# Designing a nanobody against TusB

The target is protein TusB from Moorella: MLVLLTRSPFQRQDYRRNLQLAMTQPGSEVILIQDAVLALHKAPADYQEMVDQARVQGINFYALAADLEARGLDTKATYPGTRVIDYGEMVDLAVKHGKVL

The starting nanobody, numbered sequentially along its chain, is: EVQLVESGGGLVQPGGSLRLSCAASDYDFSLSPFGWYRQAPGKGREFVAAISKRGRTNYADSVKGRFTISRDNSKNTVYLQMNSLRAEDTAVYYCAAPRSRYDEDLYWGQGTQVTVSS

Backbone model:
């Protein structure tokens, strides 16, 4: 399945349920959009622990370049464990999975 | 340089048991999750089991109830206890950990061969 995270993990903790669901389905992928991209700058320890565990289970993480740019984050910087993508790549991921949460 | 070194593979009869070990060096072991993967000949690498830094475990459906992942932080070692082995468990088994710096890739060990055959 494809999971979209939209909120900063400092303000909301619903990432816990969404990441747990992704980890139950092999081949799931996660895209950070909107305020969720702020996690690439700074994130709570519990969020980072869940992301690290999801990565070791083979779940790939992506961040939308437009949302990074809108928040003053460098779209060409290297972000640990996360690939920066454009809108076309996000659409390709949505088509690939068919189920989006 | 980070190194993950698997050991404990071998030849075993169906129904038998093996215990795999993964020793980590130059890595913040106690702060990291670990996973086991396997790759059978002619197939892609598949997830087997994972353990969080706090000891929470996840398993692939195909191994639940037969395999147990564990960790010993004092020895910087992750284990995979494999019981009730079947022919379809034959594969090279790899230990994996998240890269601490960058990239969506994992660190991988060299692999250890497990062969289940009568």
């Amino acid at each position: 399945m494809l999971v979209l995270l939209t909120r900063s993990p400092f303000q909301r903790q619903d990432y816990r349920r969404n990441l747990q669901l992704a980890m139950t389905q092999p081949g799931s992928e996660v895209i950070l959009i909107q305020d969720a991209v702020l996690a690439l700058h700074k994130a709570p320890a519990d969020y980072q622990e869940m992301v690290d565990q999801a990565r070791v289970q083979g779940i790939n993480f992506y961040a939308l370049a437009a949302d990074l740019e809108a928040r003053g984050l460098d779209t060409k910087a290297t972000y640990p464990g996360t690939r920066v993508i454009d809108y076309g790549e996000m659409v390709d991921l949505a088509v690939k999975h068919g189920k989006v949460l | 340089e980070v190194q993950l070194v698997e050991s404990g593979g071998g030849l075993v009869q169906p129904g038998g048991s093996l215990r795999l070990s993964c020793a980590a060096s130059d890595y913040d072991f106690s702060l990291s999750p670990f996973g086991w993967y396997r790759q059978a000949p002619g197939k892609g690498r598949e997830f087997v089991a994972a353990i969080s830094k706090r000891g929470r475990t996840n398993y692939a459906d195909s191994v639940k109830g037969r395999f147990t992942i564990s960790r010993d932080n004092s020895k910087n070692t992750v284990y995979l206890q494999m019981n009730s082995l079947r022919a379809e468990d034959t594969a090279v088994y790899y230990c994996a950990a998240p890269r601490s710096r960058y990239d969506e890739d994992l660190y991988w060990g060299q692999g250890t061969q497990v062969t289940v055959s009568s």

All structures and binding outcomes here are computed, reflecting the predicted quality of the interface without any support from experiment.

## The CDR3 and CDR2 loops

What happens when the binder's CDR3 receives E104Y+L106F?

Predicted binding is reduced. An acidic side chain and an aliphatic one both become aromatic, but neither design can be placed reliably on the target, so contacts cannot explain the loss. The starting design remains the parent, the best design so far, on which the next step builds.

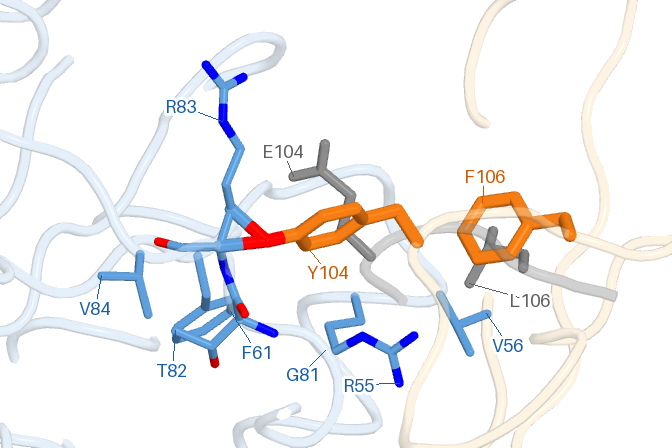
E104Y+L106F is shown with target R55, V56, F61 and G81 to V84, with old side chains in gray, new ones in orange and target residues in blue. Here and below, any dashes link polar atoms that lie close in one sampled model; a bond that most other predictions lack is treated as absent in the text.

How does R54F, in CDR2, affect the design?

Predicted binding is essentially unchanged. Trading a positive charge for an aromatic ring leaves the binder's placement as uncertain as before, and the parent is kept.

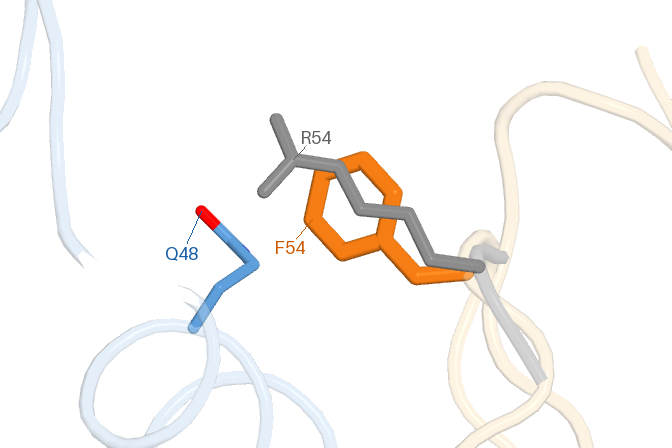
R54F is shown with target Q48, the old binder overlaid on the new pose.

What does A50T, also in CDR2, do?

Predicted affinity increases greatly. The binder now adopts a well-defined pose, with its T50 resting against target Q53 and Q57 on a helical face. Threonine adds a methyl and a hydroxyl to alanine, a modest, partly polar addition that plausibly suits the space beside these glutamines. A50T is carried forward.

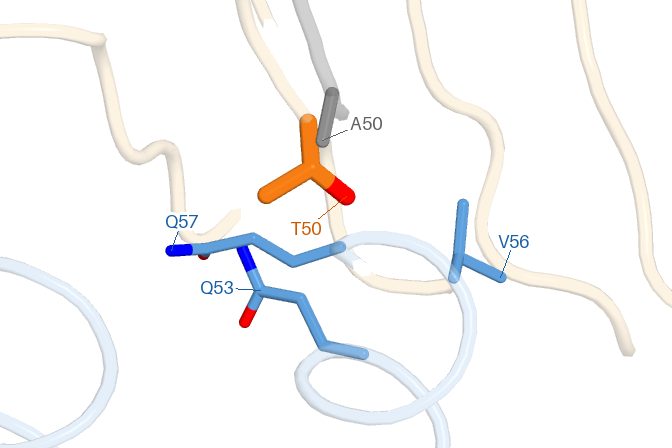
A50T is shown with target Q53, V56 and Q57.

## CDR2 and the target's helical face

What follows from S52T+R54K, a conservative pair in CDR2?

Predicted binding is greatly reduced. In the parent, binder S52 hydrogen-bonds to target E49 and lies against both E49 and Q53, while binder R54 touches E49 and bonds to it through the backbone. The variant has no dependable pose. Threonine keeps the hydroxyl, but its extra methyl may crowd a close fit, although the lysine could also be responsible. Neither change is kept.

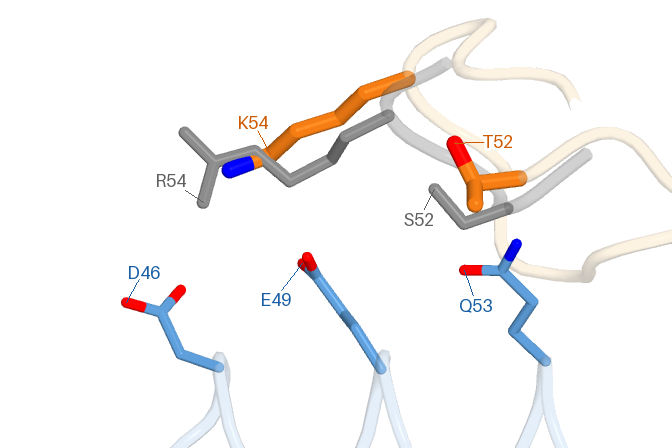
S52T+R54K is shown with target D46, E49 and Q53.

How do the same positions respond to S52R+R54Y?

Predicted affinity decreases sharply. The parent's hydrogen bonds to target E49 give way to an uncertain placement. Arginine might seem a natural partner for that glutamate, but it is probably too long to stand in for a serine already within bonding distance. Its effect cannot be separated from the tyrosine's, and the parent stays.

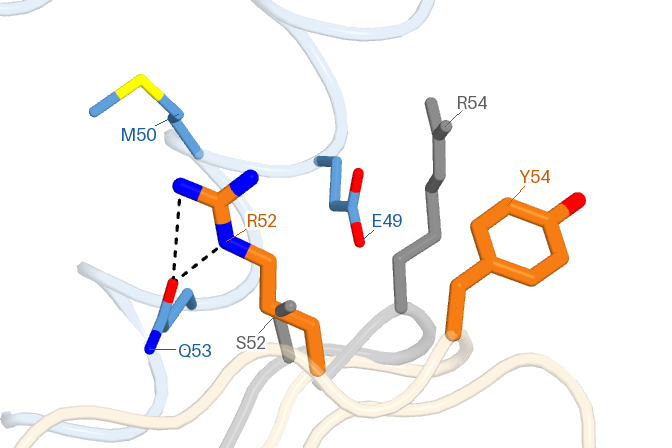
S52R+R54Y is shown with target E49, M50 and Q53.

What is the effect of T50V+R56Q in CDR2?

The pair is predicted to diminish binding. The pose shifts, and binder V50 meets target V56 and Q57, where threonine meets Q53 and Q57. Binder Q56 removes a positive charge near target R16, but only grazes target Q53, losing the parent's backbone hydrogen bond there.

Binder K53 gains a salt bridge to target E49 and binder L106 reaches target V56, yet binder S52 loses its hold on E49 and Q53. The gains apparently fail to repay those losses, and the pair is dropped.

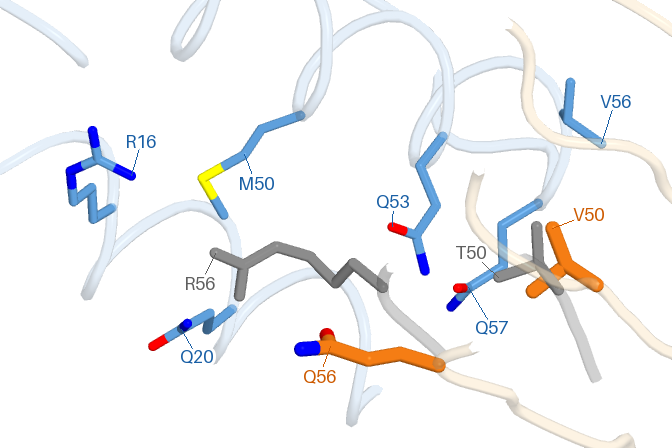
T50V+R56Q is shown with target R16, Q20, M50, Q53, V56 and Q57.

What comes of R54S+Y102G, which shortens side chains in CDR2 and CDR3?

Predicted binding is improved. Binder S54 keeps the backbone hydrogen bond to target E49 and adds one from its hydroxyl, a good donor for a carboxylate. Binder G102 gives up the tyrosine's contacts with target T78 and P80, and binder R101 loses its backbone bond to target G81. In exchange, binder R99 forms a backbone hydrogen bond to target R55, and binder L106 settles against target V56.

CDR3 thus trades contacts on a target loop for contacts on the helix. Either change could account for the gain, and both enter the parent.

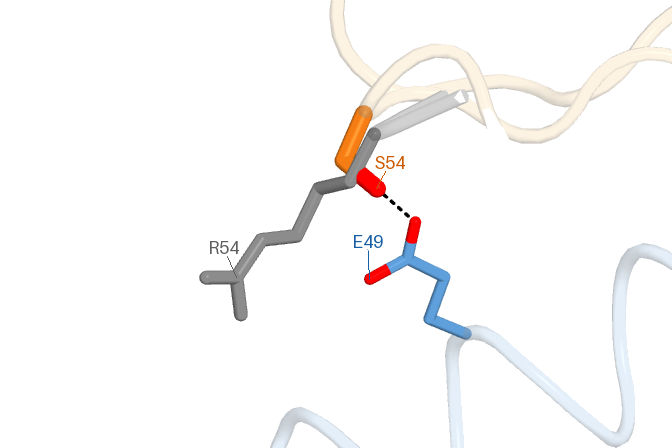
R54S is shown with target E49.

How does the design fare with S54Q+S100G, again in CDR2 and CDR3?

Predicted affinity decreases. Binder Q54 retains the backbone bond to target E49 and leans against that residue, but the side-chain hydrogen bond is gone. Binder S52 also loses contact with target Q53. Binder position 100 only brushes target P80 in either form, which suggests, without proving, that losing the short hydroxyl at 54 matters more. The parent is retained.

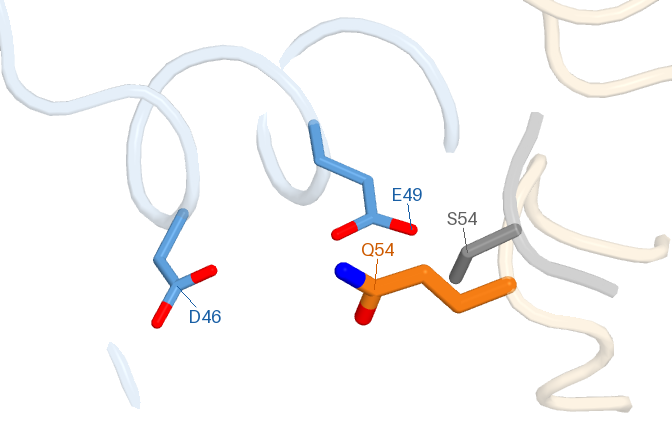
S54Q is shown with target D46 and E49.

## The binder's loops around target R55 and V56

What does F34V+T50Y, spanning CDR1 and CDR2, do?

It is expected to reduce affinity greatly. In the current parent, binder T50 hydrogen-bonds to target Q53 and nestles among Q53, V56 and Q57, while binder F34 makes only glancing contact with target V56. The variant cannot be placed with confidence. Tyrosine may be too bulky for the threonine's site, and shrinking F34 may disturb the support for CDR1. Both changes are discarded.

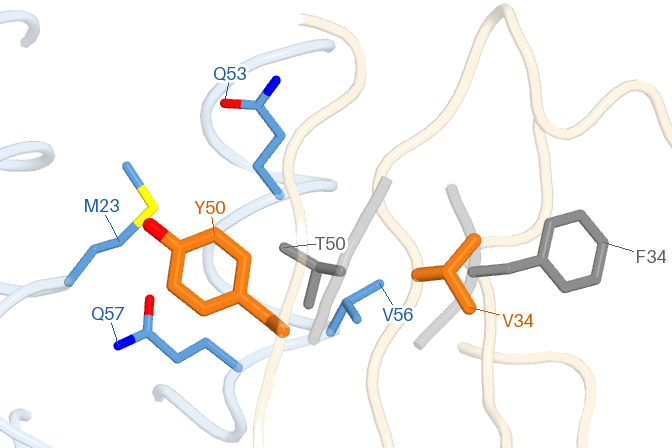
F34V+T50Y is shown with target M23, Q53, V56 and Q57.

What happens with R101Y+L106Q in CDR3?

Predicted binding is reduced. Binder position 101 has no lasting target contact before or after. Binder Q106 keeps the leucine's contact with target V56 and adds hydrogen bonds to the backbone of target R55 and V56. The contacts therefore do not explain the loss, a reminder that extra hydrogen bonds need not improve a design. The parent stands.

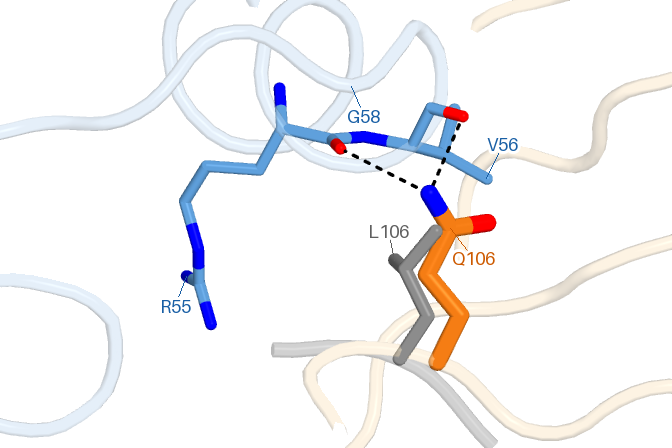
L106Q is shown with target R55, V56 and G58.

How does S52D+D105E, in CDR2 and CDR3, turn out?

Predicted affinity decreases steeply, and no reliable pose remains. Aspartate replaces the binder hydroxyl that bonds to target E49 with a negative charge, which would probably repel the glutamate. Binder D105 only skims target R55, N60 and G81 in the parent, making S52D the likelier cause, though this step does not isolate it. Neither change goes forward.

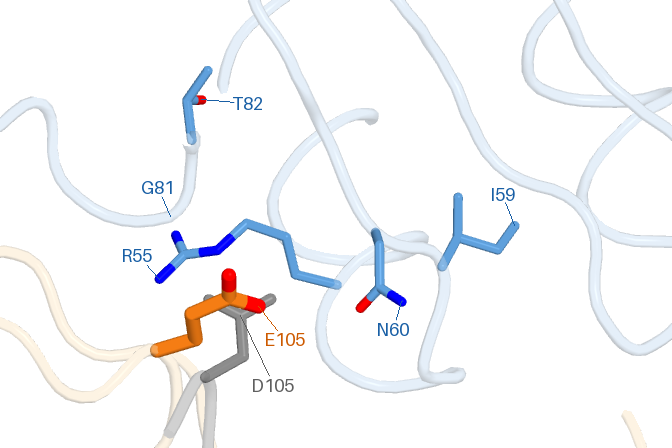
D105E is shown with target R55, I59, N60, G81 and T82.

## CDR2 beside target Q53 and Q57

What does N58R, at the end of CDR2, do on its own?

Predicted binding is about the same. Binder N58 hydrogen-bonds to target Q57, whereas the longer arginine lies against target M23 instead. One interaction seems to compensate for the other, and the parent keeps its asparagine.

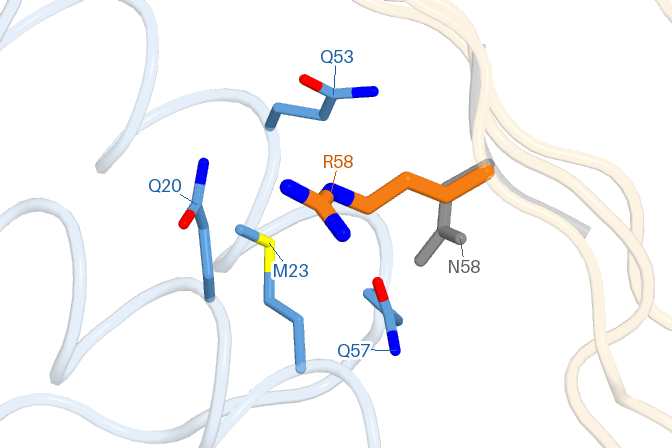
N58R is shown with target Q20, M23, Q53 and Q57.

What is the result of T50Y+N58S?

The pair is predicted to diminish binding. Binder Y50 contacts target Q53 and V56 but lacks the threonine's hydrogen bond to Q53, and binder S58 no longer bonds to target Q57. Elsewhere, binder Y37 gains contact with Q57 and binder R56 forms a salt bridge to target E49. However, binder P33 loses its packing against target D52 and Q53, as does binder S52 against E49.

A ring can therefore be accommodated at position 50, but seemingly at the expense of the surrounding fit. The parent is kept.

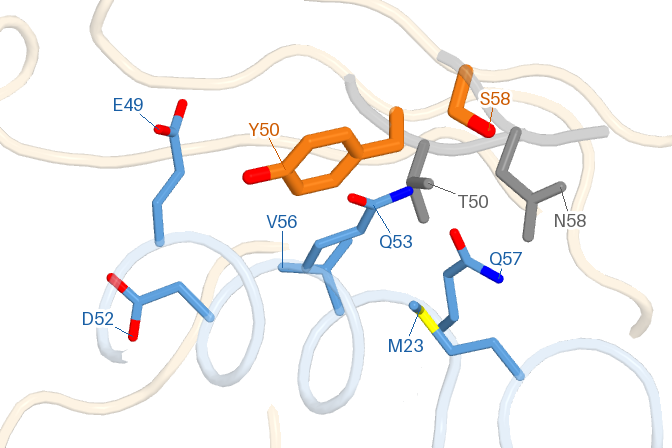
T50Y+N58S is shown with target M23, E49, D52, Q53, V56 and Q57.

And what if the pair is S52T+N58S?

Predicted binding is greatly reduced. Binder T52 still meets target Q53 but no longer engages E49, and binder S58 scarcely reaches target Q57. Binder S54 also loses its hydrogen bonds to E49, and binder R56 its backbone bond to Q53, against a new contact between binder L106 and target R55.

Both steps containing S52T fare very poorly, suggesting that even an added methyl unsettles this loop, although neither tests it alone. The pair is set aside.

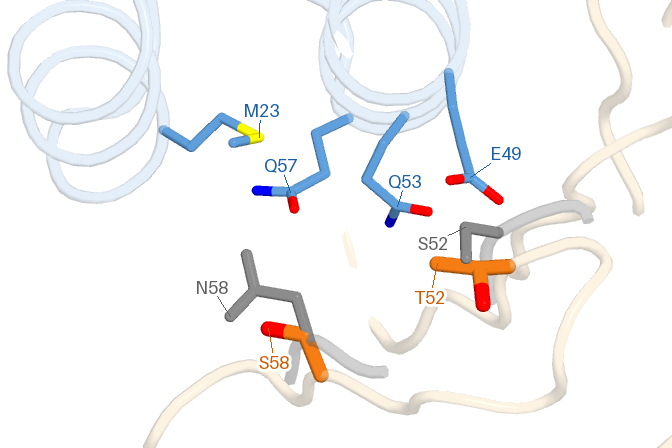
S52T+N58S is shown with target M23, E49, Q53 and Q57.

How does T50F behave as a single change?

Predicted affinity decreases greatly. The threonine's hydrogen bond to target Q53 and its close fit against target V56 and Q57 give way to an unresolved pose. Here the loss belongs to position 50 alone. A large ring with no polar group probably suits this glutamine-lined site poorly, and T50 stays.

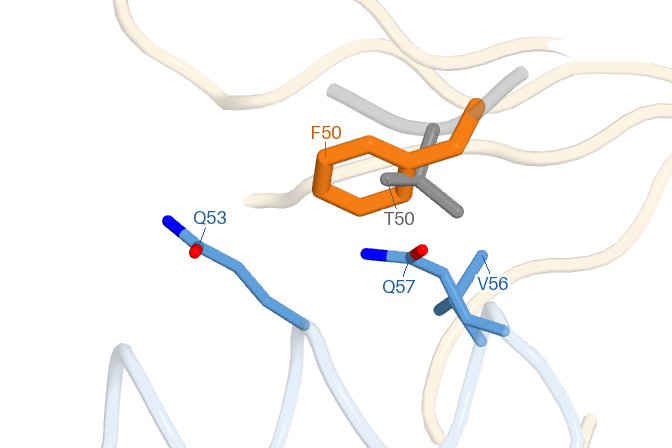
T50F is shown with target Q53, V56 and Q57.

## CDR3 and the other loops

What follows from R56N+P98L, in CDR2 and CDR3?

The pair is predicted to boost binding. Binder N56 preserves the backbone hydrogen bond to target Q53, so that bond does not require arginine. Binder P98 contacts only target V56, whereas L98 spreads across target D52, R55 and V56, although binder R99 loses its backbone bond to R55.

Leucine can cover both the valine and the nonpolar stems of its charged neighbours. That is a plausible source of the gain, but R56N may contribute too. Both changes are carried forward.

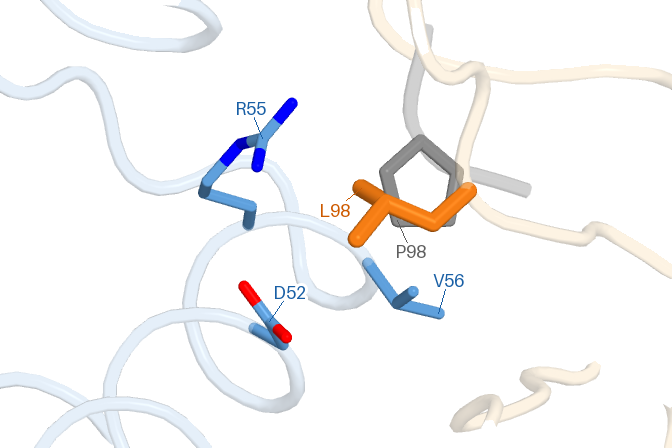
P98L is shown with target D52, R55 and V56.

What does T50V+L98I do, with each side chain keeping roughly its size?

It is expected to reduce affinity. Binder I98 reaches the same target residues as leucine. Binder T50, which in this parent simply rests against target Q53, becomes a valine touching both Q53 and V56, while binder N56 loses its backbone bond to Q53.

That bond also disappears in the earlier step containing T50V, hinting that threonine's hydroxyl helps seat CDR2. Neither step isolates the valine, and the parent is retained.

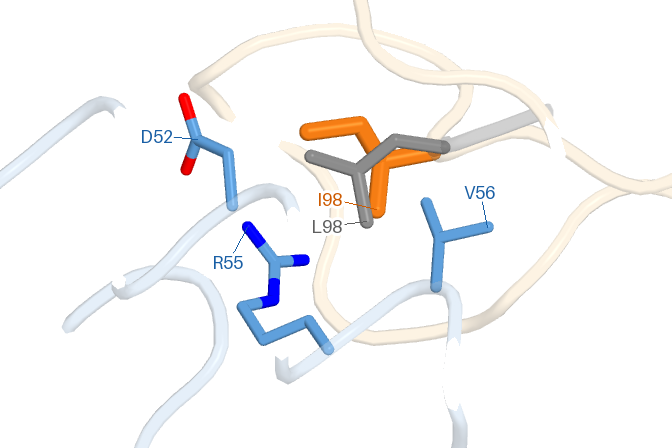
L98I is shown with target D52, R55 and V56.

What is the effect of D28P+D103L, in CDR1 and CDR3?

Predicted binding is effectively unchanged. Neither binder position holds a persistent contact with the target, before or after, which probably explains why removing these negative charges matters so little. The changes are not adopted.

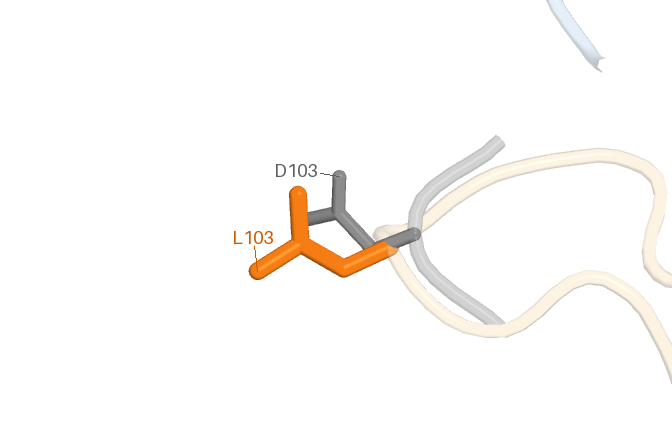
D103L is shown, with no target residue near enough to be drawn.

## The whole interface

The best design carries A50T+R54S+R56N+P98L+Y102G. Its predicted binding is greatly improved over the start, and its interface is modelled with confidence.

Its sequence is: EVQLVESGGGLVQPGGSLRLSCAASDYDFSLSPFGWYRQAPGKGREFVATISKSGNTNYADSVKGRFTISRDNSKNTVYLQMNSLRAEDTAVYYCAALRSRGDEDLYWGQGTQVTVSS

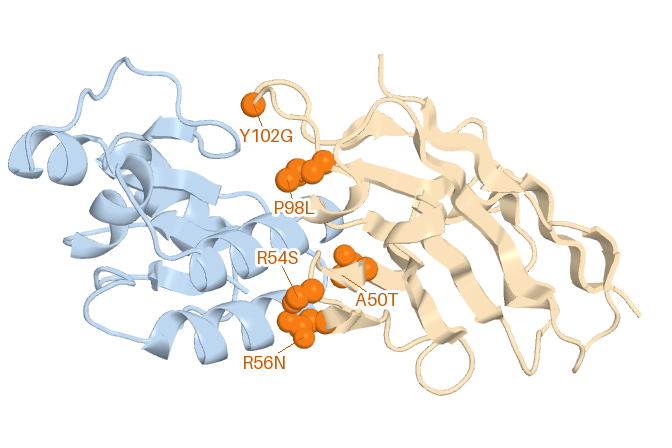
The final complex is shown with the target in pale blue, the binder in pale orange and the side chains that differ from the start as orange spheres.

The predictions favor a binder that follows the target's helical face from E49 to Q57. At target E49, they favor small hydrogen-bond donors, supplied by binder S52 and S54, with K53 lying alongside. At target Q53, they favor a compact, partly polar threonine at binder position 50, the only change to bring a gain on its own, and a backbone hydrogen bond from position 56.

Around target V56, the preferred side chains are nonpolar: binder P33, L98 and L106, with L98 also covering target D52 and R55. In the binder's framework, Y37 hydrogen-bonds to the backbone of target V56, Q57 and G58, and F47 rests against Q57, though neither is varied. Binder N58 bonds to target Q57 and the backbone of target M23, and arginine does about as well there in an earlier parent.

The predictions argue against aromatic rings at binder position 50 and, less directly, against valine there. They also argue against branched, long or charged replacements for binder S52, since every step that alters it brings a large predicted loss, always alongside a second change. Overall, they favor preserving the close fit of CDR2 against target E49 and Q53 over gaining a salt bridge that comes with disturbing it.